# Antibody changes at the surface of a DUF1902 protein

The starting design is an antibody Fv that sits across strands and neighboring helices of a DUF1902 domain-containing protein from Methylococcaceae. All structures and binding effects here are predicted by computation, and none has been measured.

Target: MATIFVIDVSVCEGVWTAECDELGLVTEAASYDELTKRAGAIAPELAELNHVDLDSDSIRLRFSHEQSFNRLAG

Starting design: VH: QVQLKESGPGLVAPSQSLSITCTVSGFSLTDYVVHWVRQPPGKGLEWLGVIQVLGTTNYNSALMSRVSISKDNSKSQVFLKMKSLQTDDTAMYYCARGPDYGSAYYWYLDYWGQGTSVTVSS VL: QAVVTQESALTTSPGETVTLTCRSSTGAVTGVHFANWVQEKPDHLFTGLIGGTNKRFPGVPARFSGSLIGDKAALTITGAQTEDEAIYFCALAPKRRVVFGGGTKLTVL

Folding the sequences together gives this model.
Amino acid sequence: MATIFVIDVSVCEGVWTAECDELGLVTEAASYDELTKRAGAIAPELAELNHVDLDSDSIRLRFSHEQSFNRLAG
Amino acid sequence: QVQLKESGPGLVAPSQSLSITCTVSGFSLTDYVVHWVRQPPGKGLEWLGVIQVLGTTNYNSALMSRVSISKDNSKSQVFLKMKSLQTDDTAMYYCARGPDYGSAYYWYLDYWGQGTSVTVSS
Amino acid sequence: QAVVTQESALTTSPGETVTLTCRSSTGAVTGVHFANWVQEKPDHLFTGLIGGTNKRFPGVPARFSGSLIGDKAALTITGAQTEDEAIYFCALAPKRRVVFGGGTKLTVL
Repeated sequence: MATIFVIDVSVCEGVWTAECDELGLVTEAASYDELTKRAGAIAPELAELNHVDLDSDSIRLRFSHEQSFNRLAG
Repeated sequence: QVQLKESGPGLVAPSQSLSITCTVSGFSLTDYVVHWVRQPPGKGLEWLGVIQVLGTTNYNSALMSRVSISKDNSKSQVFLKMKSLQTDDTAMYYCARGPDYGSAYYWYLDYWGQGTSVTVSS
Repeated sequence: QAVVTQESALTTSPGETVTLTCRSSTGAVTGVHFANWVQEKPDHLFTGLIGGTNKRFPGVPARFSGSLIGDKAALTITGAQTEDEAIYFCALAPKRRVVFGGGTKLTVL
């Protein structure tokens, strides 16, 4: 059974940011796709660094992003 | 070799603004970030803030209304600006190198500048 | 606002092992705080020693080591030397915000 970490995603002025307090993860990128790759590259090392016990040999990242769509702007 | 060097005005009158430049060499501001830290006379260190590779800034919440950090990658320079200075802003001001978020597995400040003295006095 | 607390002063002797500690007011110090240790020598000379709890920077002598001990970050100097007399600051950086401890003055007699 994989351990799931929730990654909070935000974007401001074209810069995408990912944060996970449980892992101490913070990263940024110019696109969502690059952001998820960077987060996936460092998350296993961060889990080891903060001594999070990994169930089996896998972790899963759930990327959570809320975005406002204002159809009435204007 | 990695070097950071601060350059500032030395003396500033109360209520005026401070501008300090950190000039770096031996690394690129597209790969690493620069933090600003100060040390008032006879006291400890106070973190002021950082600018990330892509331009996101984080500031000490106690100072964020007065602090602005920017950079020019092509000149290898990072700029600290503070407004509304008072005498208790008298300190040594340092820049220090940290990692780009997501390119390192952990956070650190490895190289420090020599510091520049700023005195706020009439 | 987190407060980071260190011993104000410690005294040791050449050849002894000494441990400096770093505590957070918000709770236990863990890997997500990325504890750093910085040495200040006279004339405001700052040298990074350790980051990410236990990662020694290049060129830092092997007698310096970092760890988590109980709820605190720790800097251990195994076989202290007279040139280790300095002020040692820890820094914790949870959630991109850096907080320095007050510093420990280490005297080596």

Numbering is sequential along each chain, and antibody residues are marked VH or VL. In CDR-H2, VH Q52, L54 and T56 gather around target strand residue E28. In CDR-H3, VH D100 pairs with target R38, while VH Y105 rests on target helix residues I42 and E45. VL F34 lies against target G24, L46 and L49, and VL K95 and R96 form salt bridges with target D21 and E19, respectively.

## Variant 1

Q: What do VH L54N, VL F34N and VL R96E do?

A: Computed binding falls sharply, and no reliable pose emerges. The asparagines probably sacrifice nonpolar packing, while VL E96 would face like-charged target E19.

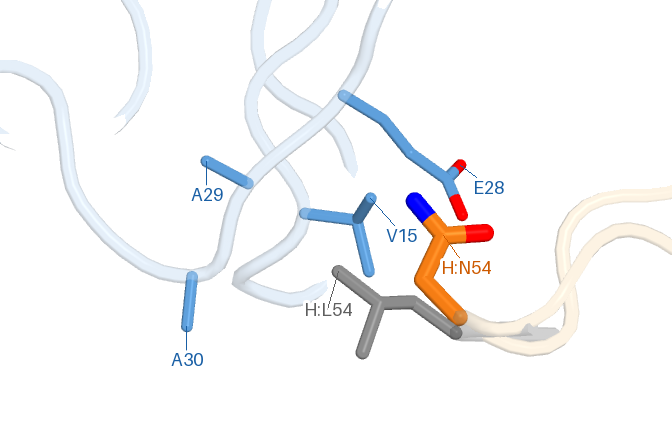
VH L54N overlaid on the earlier pose, with the old side chain gray, the new orange, and target V15, E28, A29 and A30 blue. These views use one predicted model apiece and draw its polar contacts as dashes; some don't hold up in repeat predictions, and the text doesn't count them.

## Variant 2

Q: How do VH Q52F, VH W107Y and VL R97Q fare?

A: Computed binding goes up, making this the current lead. VH F52 keeps contact with target E28, and both new rings reach target V26, plausibly burying that nonpolar strand residue. VH V53 and Y101 gain hydrogen bonds to target E28, though VH D100 loses its salt bridge. VL position 97 stays unengaged.

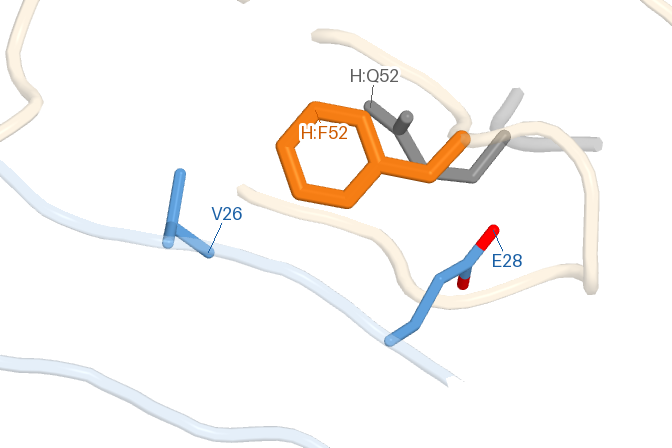
VH Q52F beside target V26 and E28.

## Variant 3

Q: What follows from VH L54V and VL F34W?

A: The calculation strongly disfavors them and yields no dependable pose. Valine may fall short of target V15 and A29, or tryptophan may crowd target G24 and L46.

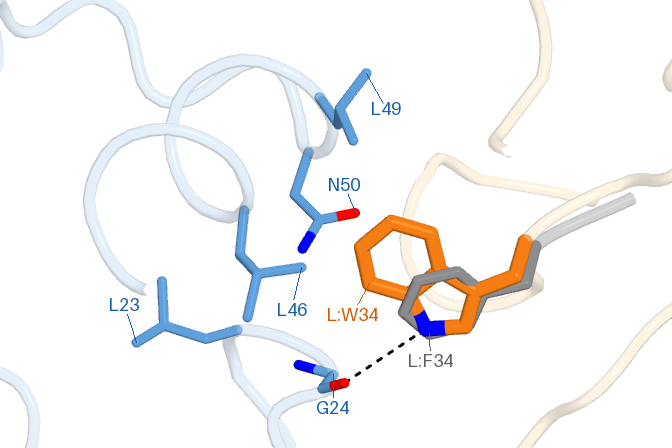
VL F34W with target L23, G24, L46, L49 and N50.

## Variant 4

Q: What about VH Y108L, VL V32I and VL Q97G?

A: Computed binding goes down. VL I32 retains valine's packing but loses the backbone hydrogen bond to target N50. The other positions lack lasting target contact and may act through loop shape, as VH Y101 loses its bonds to target E28 and R38.

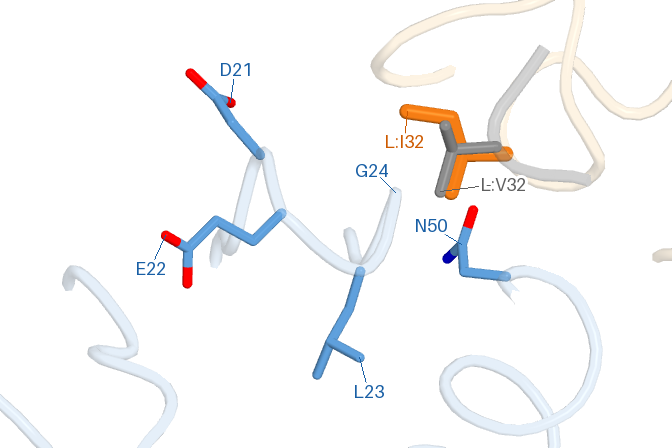
VL V32I near target L23, G24 and N50.

## Variant 5

Q: How are VH V53A and Y101W received?

A: The calculation disfavors them. VH A53 preserves its backbone bond to target E28. VH W101 still packs but loses tyrosine's hydrogen bond to the target E28 backbone, suggesting that the hydroxyl matters.

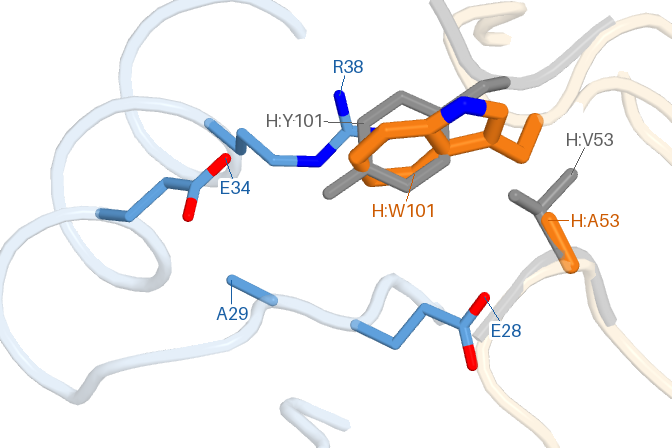
VH V53A and Y101W with target E28, A29, E34 and R38.

## Variant 6

Q: What happens with VH T56I, VH Y106E and VL G31E?

A: Computed binding drops steeply, leaving the pose uncertain. Isoleucine lacks threonine's hydroxyl for bonding to target T17 and E28. Glutamate probably covers target V26 less well than tyrosine, and both new acids approach an already acidic surface.

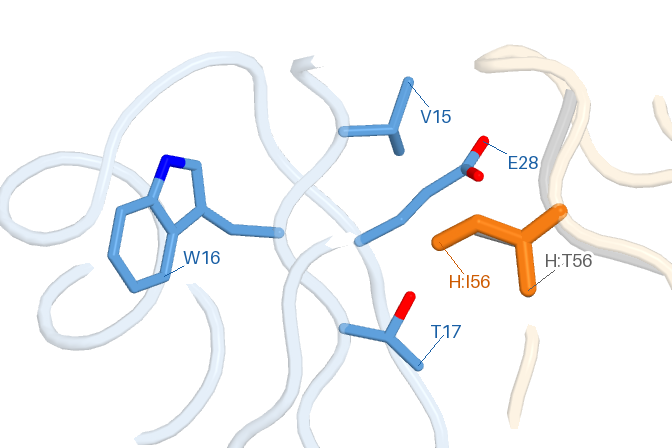
VH T56I overlaid on the earlier pose, near target V15, T17 and E28.

## Variant 7

Q: Where do VH L54Y, VL T30Y and VL F34Y take the design?

A: Computed binding goes far down. VL Y34 gains a hydrogen bond to the target G24 backbone but leaves target L46, possibly a poor trade. VH Y54 extends to target A30 and VL Y30 remains peripheral, so contacts hardly explain the drop's size.

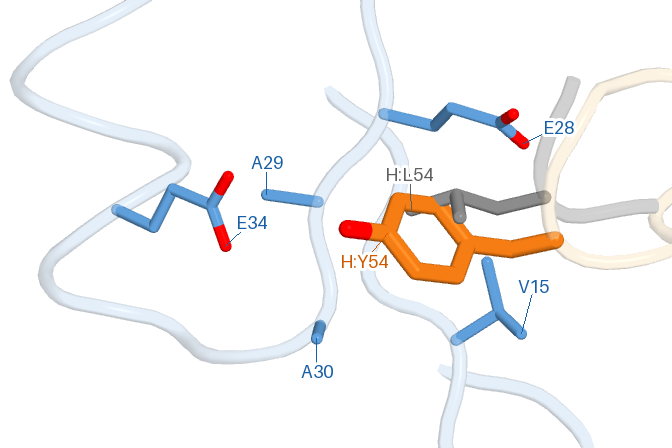
VH L54Y with target V15, E28, A29 and A30.

## Variant 8

Q: What comes of VH F52M, VH Y105A and VL R96L?

A: This variant is disfavored by the calculation. Methionine maintains strand packing, but alanine loses target L49 and leucine cannot pair with target E19 and D21. VH Y101 also loses hydrogen bonds, so the cost may be shared.

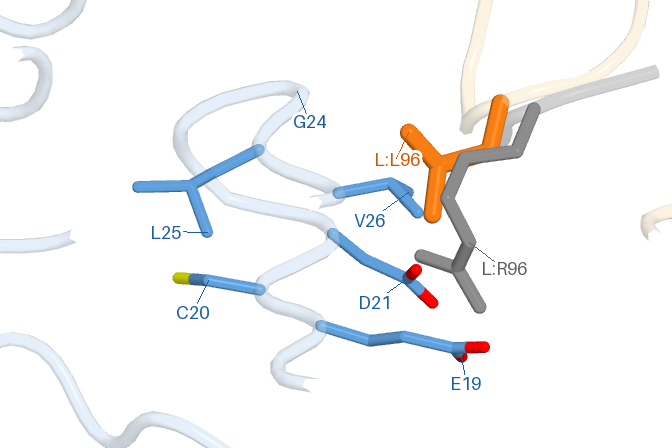
VL R96L facing target E19, D21 and V26.

## Variant 9

Q: How do VH N58F, VH L109M and VL V32I fare?

A: The calculation favors them, and this becomes the current lead. VH F58 lies against target E19 and V26, where asparagine had no lasting contact, a likely source of the gain. VH M109 stays off the target, and VL I32 gives up target L23 and the bond to target N50.

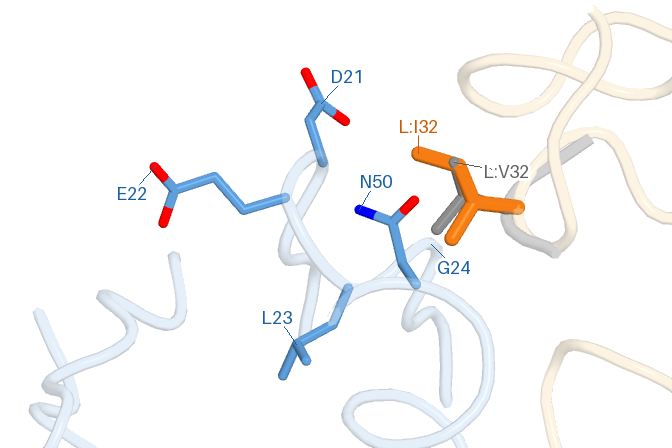
VL V32I near target L23, G24 and N50.

## Variant 10

Q: What do VH F52V, VH Y106H and VL F34M do?

A: Computed binding goes down sharply. Valine loses target V26, histidine only grazes it, and methionine merely brushes target G24 and L46. The earlier rings apparently fill these spaces better.

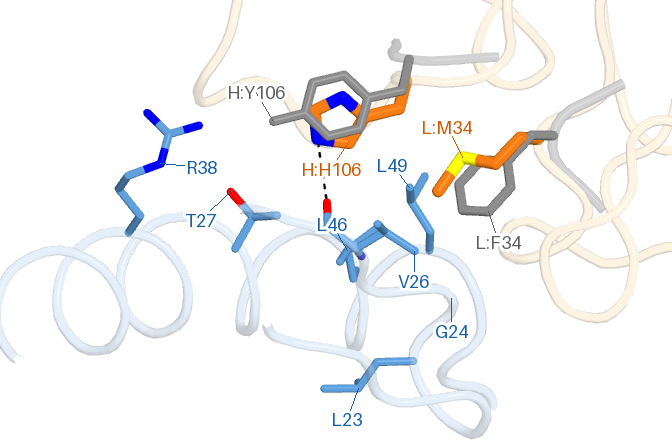
VL F34M and VH Y106H with target G24, V26 and L46.

## Variant 11

Q: What if VH F52Y and VL F34Y each add a hydroxyl?

A: The calculation disfavors the pair. Both rings keep their packing partners, and VL Y34 bonds to the target G24 backbone. Stripping water from the hydroxyls may cost more than that bond returns.

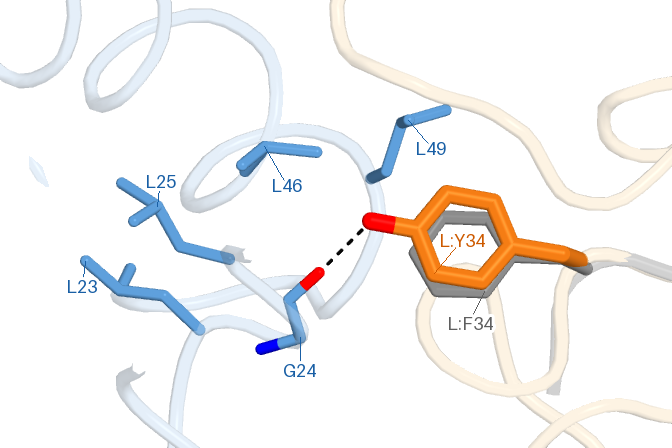
VL F34Y beside target G24, L46 and L49.

## Variant 12

Q: What about VH L54N with VH D100Q?

A: Computed binding falls far, with no trustworthy pose. Asparagine seems ill suited to target V15 and A29, and glutamine cannot keep the current lead's salt bridge to target R38.

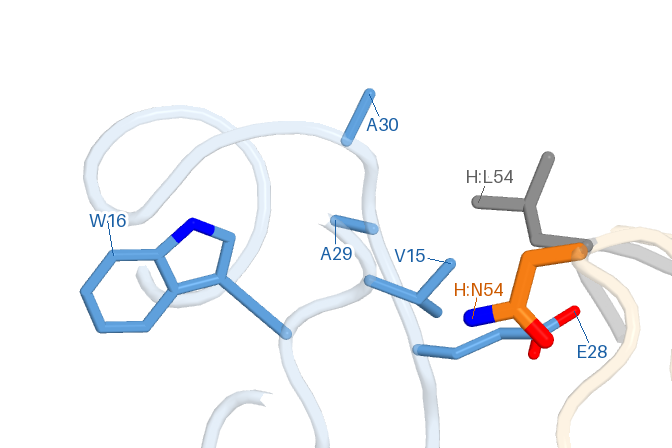
VH L54N overlaid on the earlier pose, near target V15, E28 and A29.

## Variant 13

Q: What follows from VH F52H, T56K and A104W?

A: They are strongly disfavored by the calculation. Histidine bonds to target E28 but leaves V26, and lysine loses threonine's bonds to target T17 and E28. Tryptophan trades target L46 for I42 and E45, apparently without offsetting the disruption in CDR-H2.

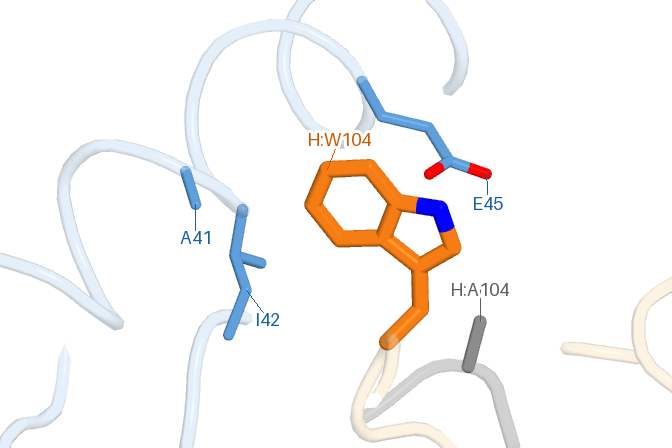
VH A104W near target A41, I42 and E45, with the old binder overlaid on the new pose.

## Variant 14

Q: How are VH S103A, Y106K and Y107V received?

A: Computed binding declines. VH K106 gains a salt bridge to target E45, while VH A103 makes only glancing contact. Removing both tyrosines from around target V26 may outweigh the new charge pair.

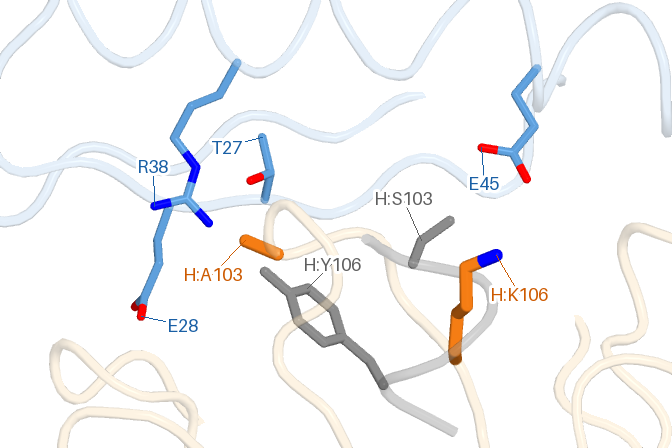
VH S103A and Y106K near target R38 and E45, with the old binder overlaid on the new pose.

## Variant 15

Q: What happens with VH D100T and VL R96S?

A: Computed binding is essentially unchanged. Salt bridges to target R38, E19 and D21 disappear, while VH T56 and A104 gain packing. Either that compensates, or these charge pairs contribute little overall.

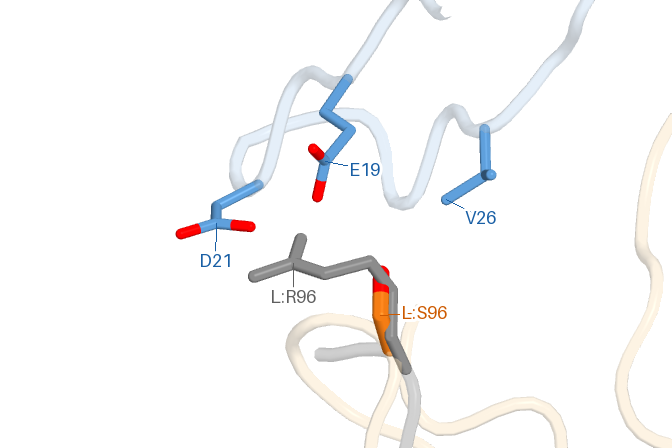
VL R96S facing target E19, D21 and V26.

## Variant 16

Q: What comes of VH A104Y, VH Y106P and VL K55N?

A: Computed binding holds about level, so the current lead stays. VH Y104 exchanges target L46 for I42 and E45, and VL N55 loses a faint contact. Proline still covers target V26, suggesting that VH position 106 need not be aromatic.

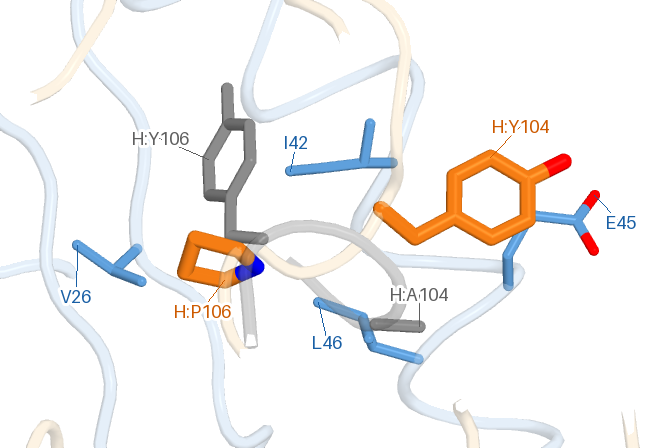
VH A104Y and Y106P near target V26, I42, E45 and L46, with the old binder overlaid on the new pose.

## Variant 17

Q: What do VH V33R and G102Y do?

A: Computed binding goes up, and both join the current lead. The contacts do not explain why: VH R33 in CDR-H1 approaches like-charged target R38, and VH Y102 only skims target R38 and I42.

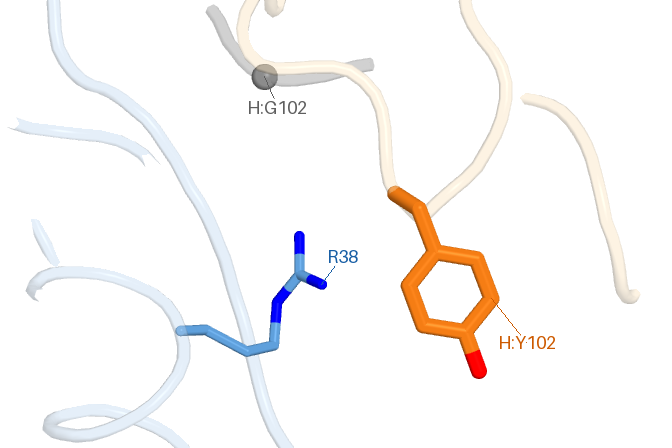
VH G102Y near target R38, with the old binder overlaid on the new pose.

## What the predictions favor

Variant 17 is the best overall, with a confidently modelled interface and computed binding far above the start. It carries VH V33R, Q52F, N58F, G102Y, W107Y and L109M, plus VL V32I and R97Q.

Final design: VH: QVQLKESGPGLVAPSQSLSITCTVSGFSLTDYRVHWVRQPPGKGLEWLGVIFVLGTTFYNSALMSRVSISKDNSKSQVFLKMKSLQTDDTAMYYCARGPDYYSAYYYYMDYWGQGTSVTVSS VL: QAVVTQESALTTSPGETVTLTCRSSTGAVTGIHFANWVQEKPDHLFTGLIGGTNKRFPGVPARFSGSLIGDKAALTITGAQTEDEAIYFCALAPKRQVVFGGGTKLTVL

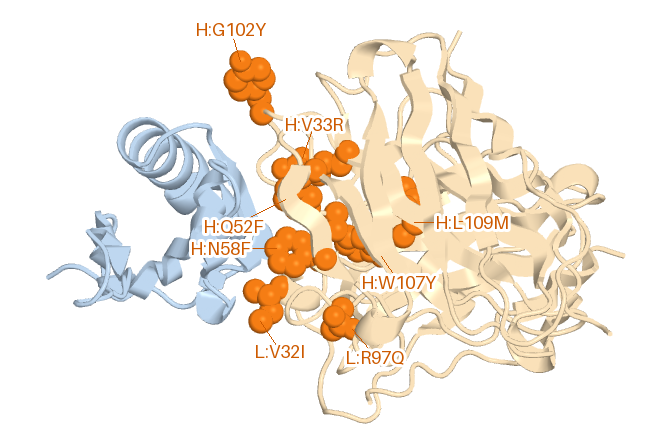
The final complex, with the target pale blue, the binder pale orange and changed side chains as orange spheres.

Because changes always come in groups, individual preferences are inferred. Along the target strands, the predictions favor phenylalanines at VH 52 and 58 over target V26, and leucine at VH 54 against target V15 and A29. They also favor the hydroxyl-bearing VH T56 and Y101 for hydrogen bonds around target E28. At target G24 and L46, VL F34 appears to be the best fit among those tried.

VH 104 and 106 seem flexible provided packing survives, and the salt bridges of VH D100 and VL R96 appear negotiable. The calculation disfavors variants that make VH L54 polar or change its size, replace VL F34, uncover target V26, or break the hydrogen bonds around target E28.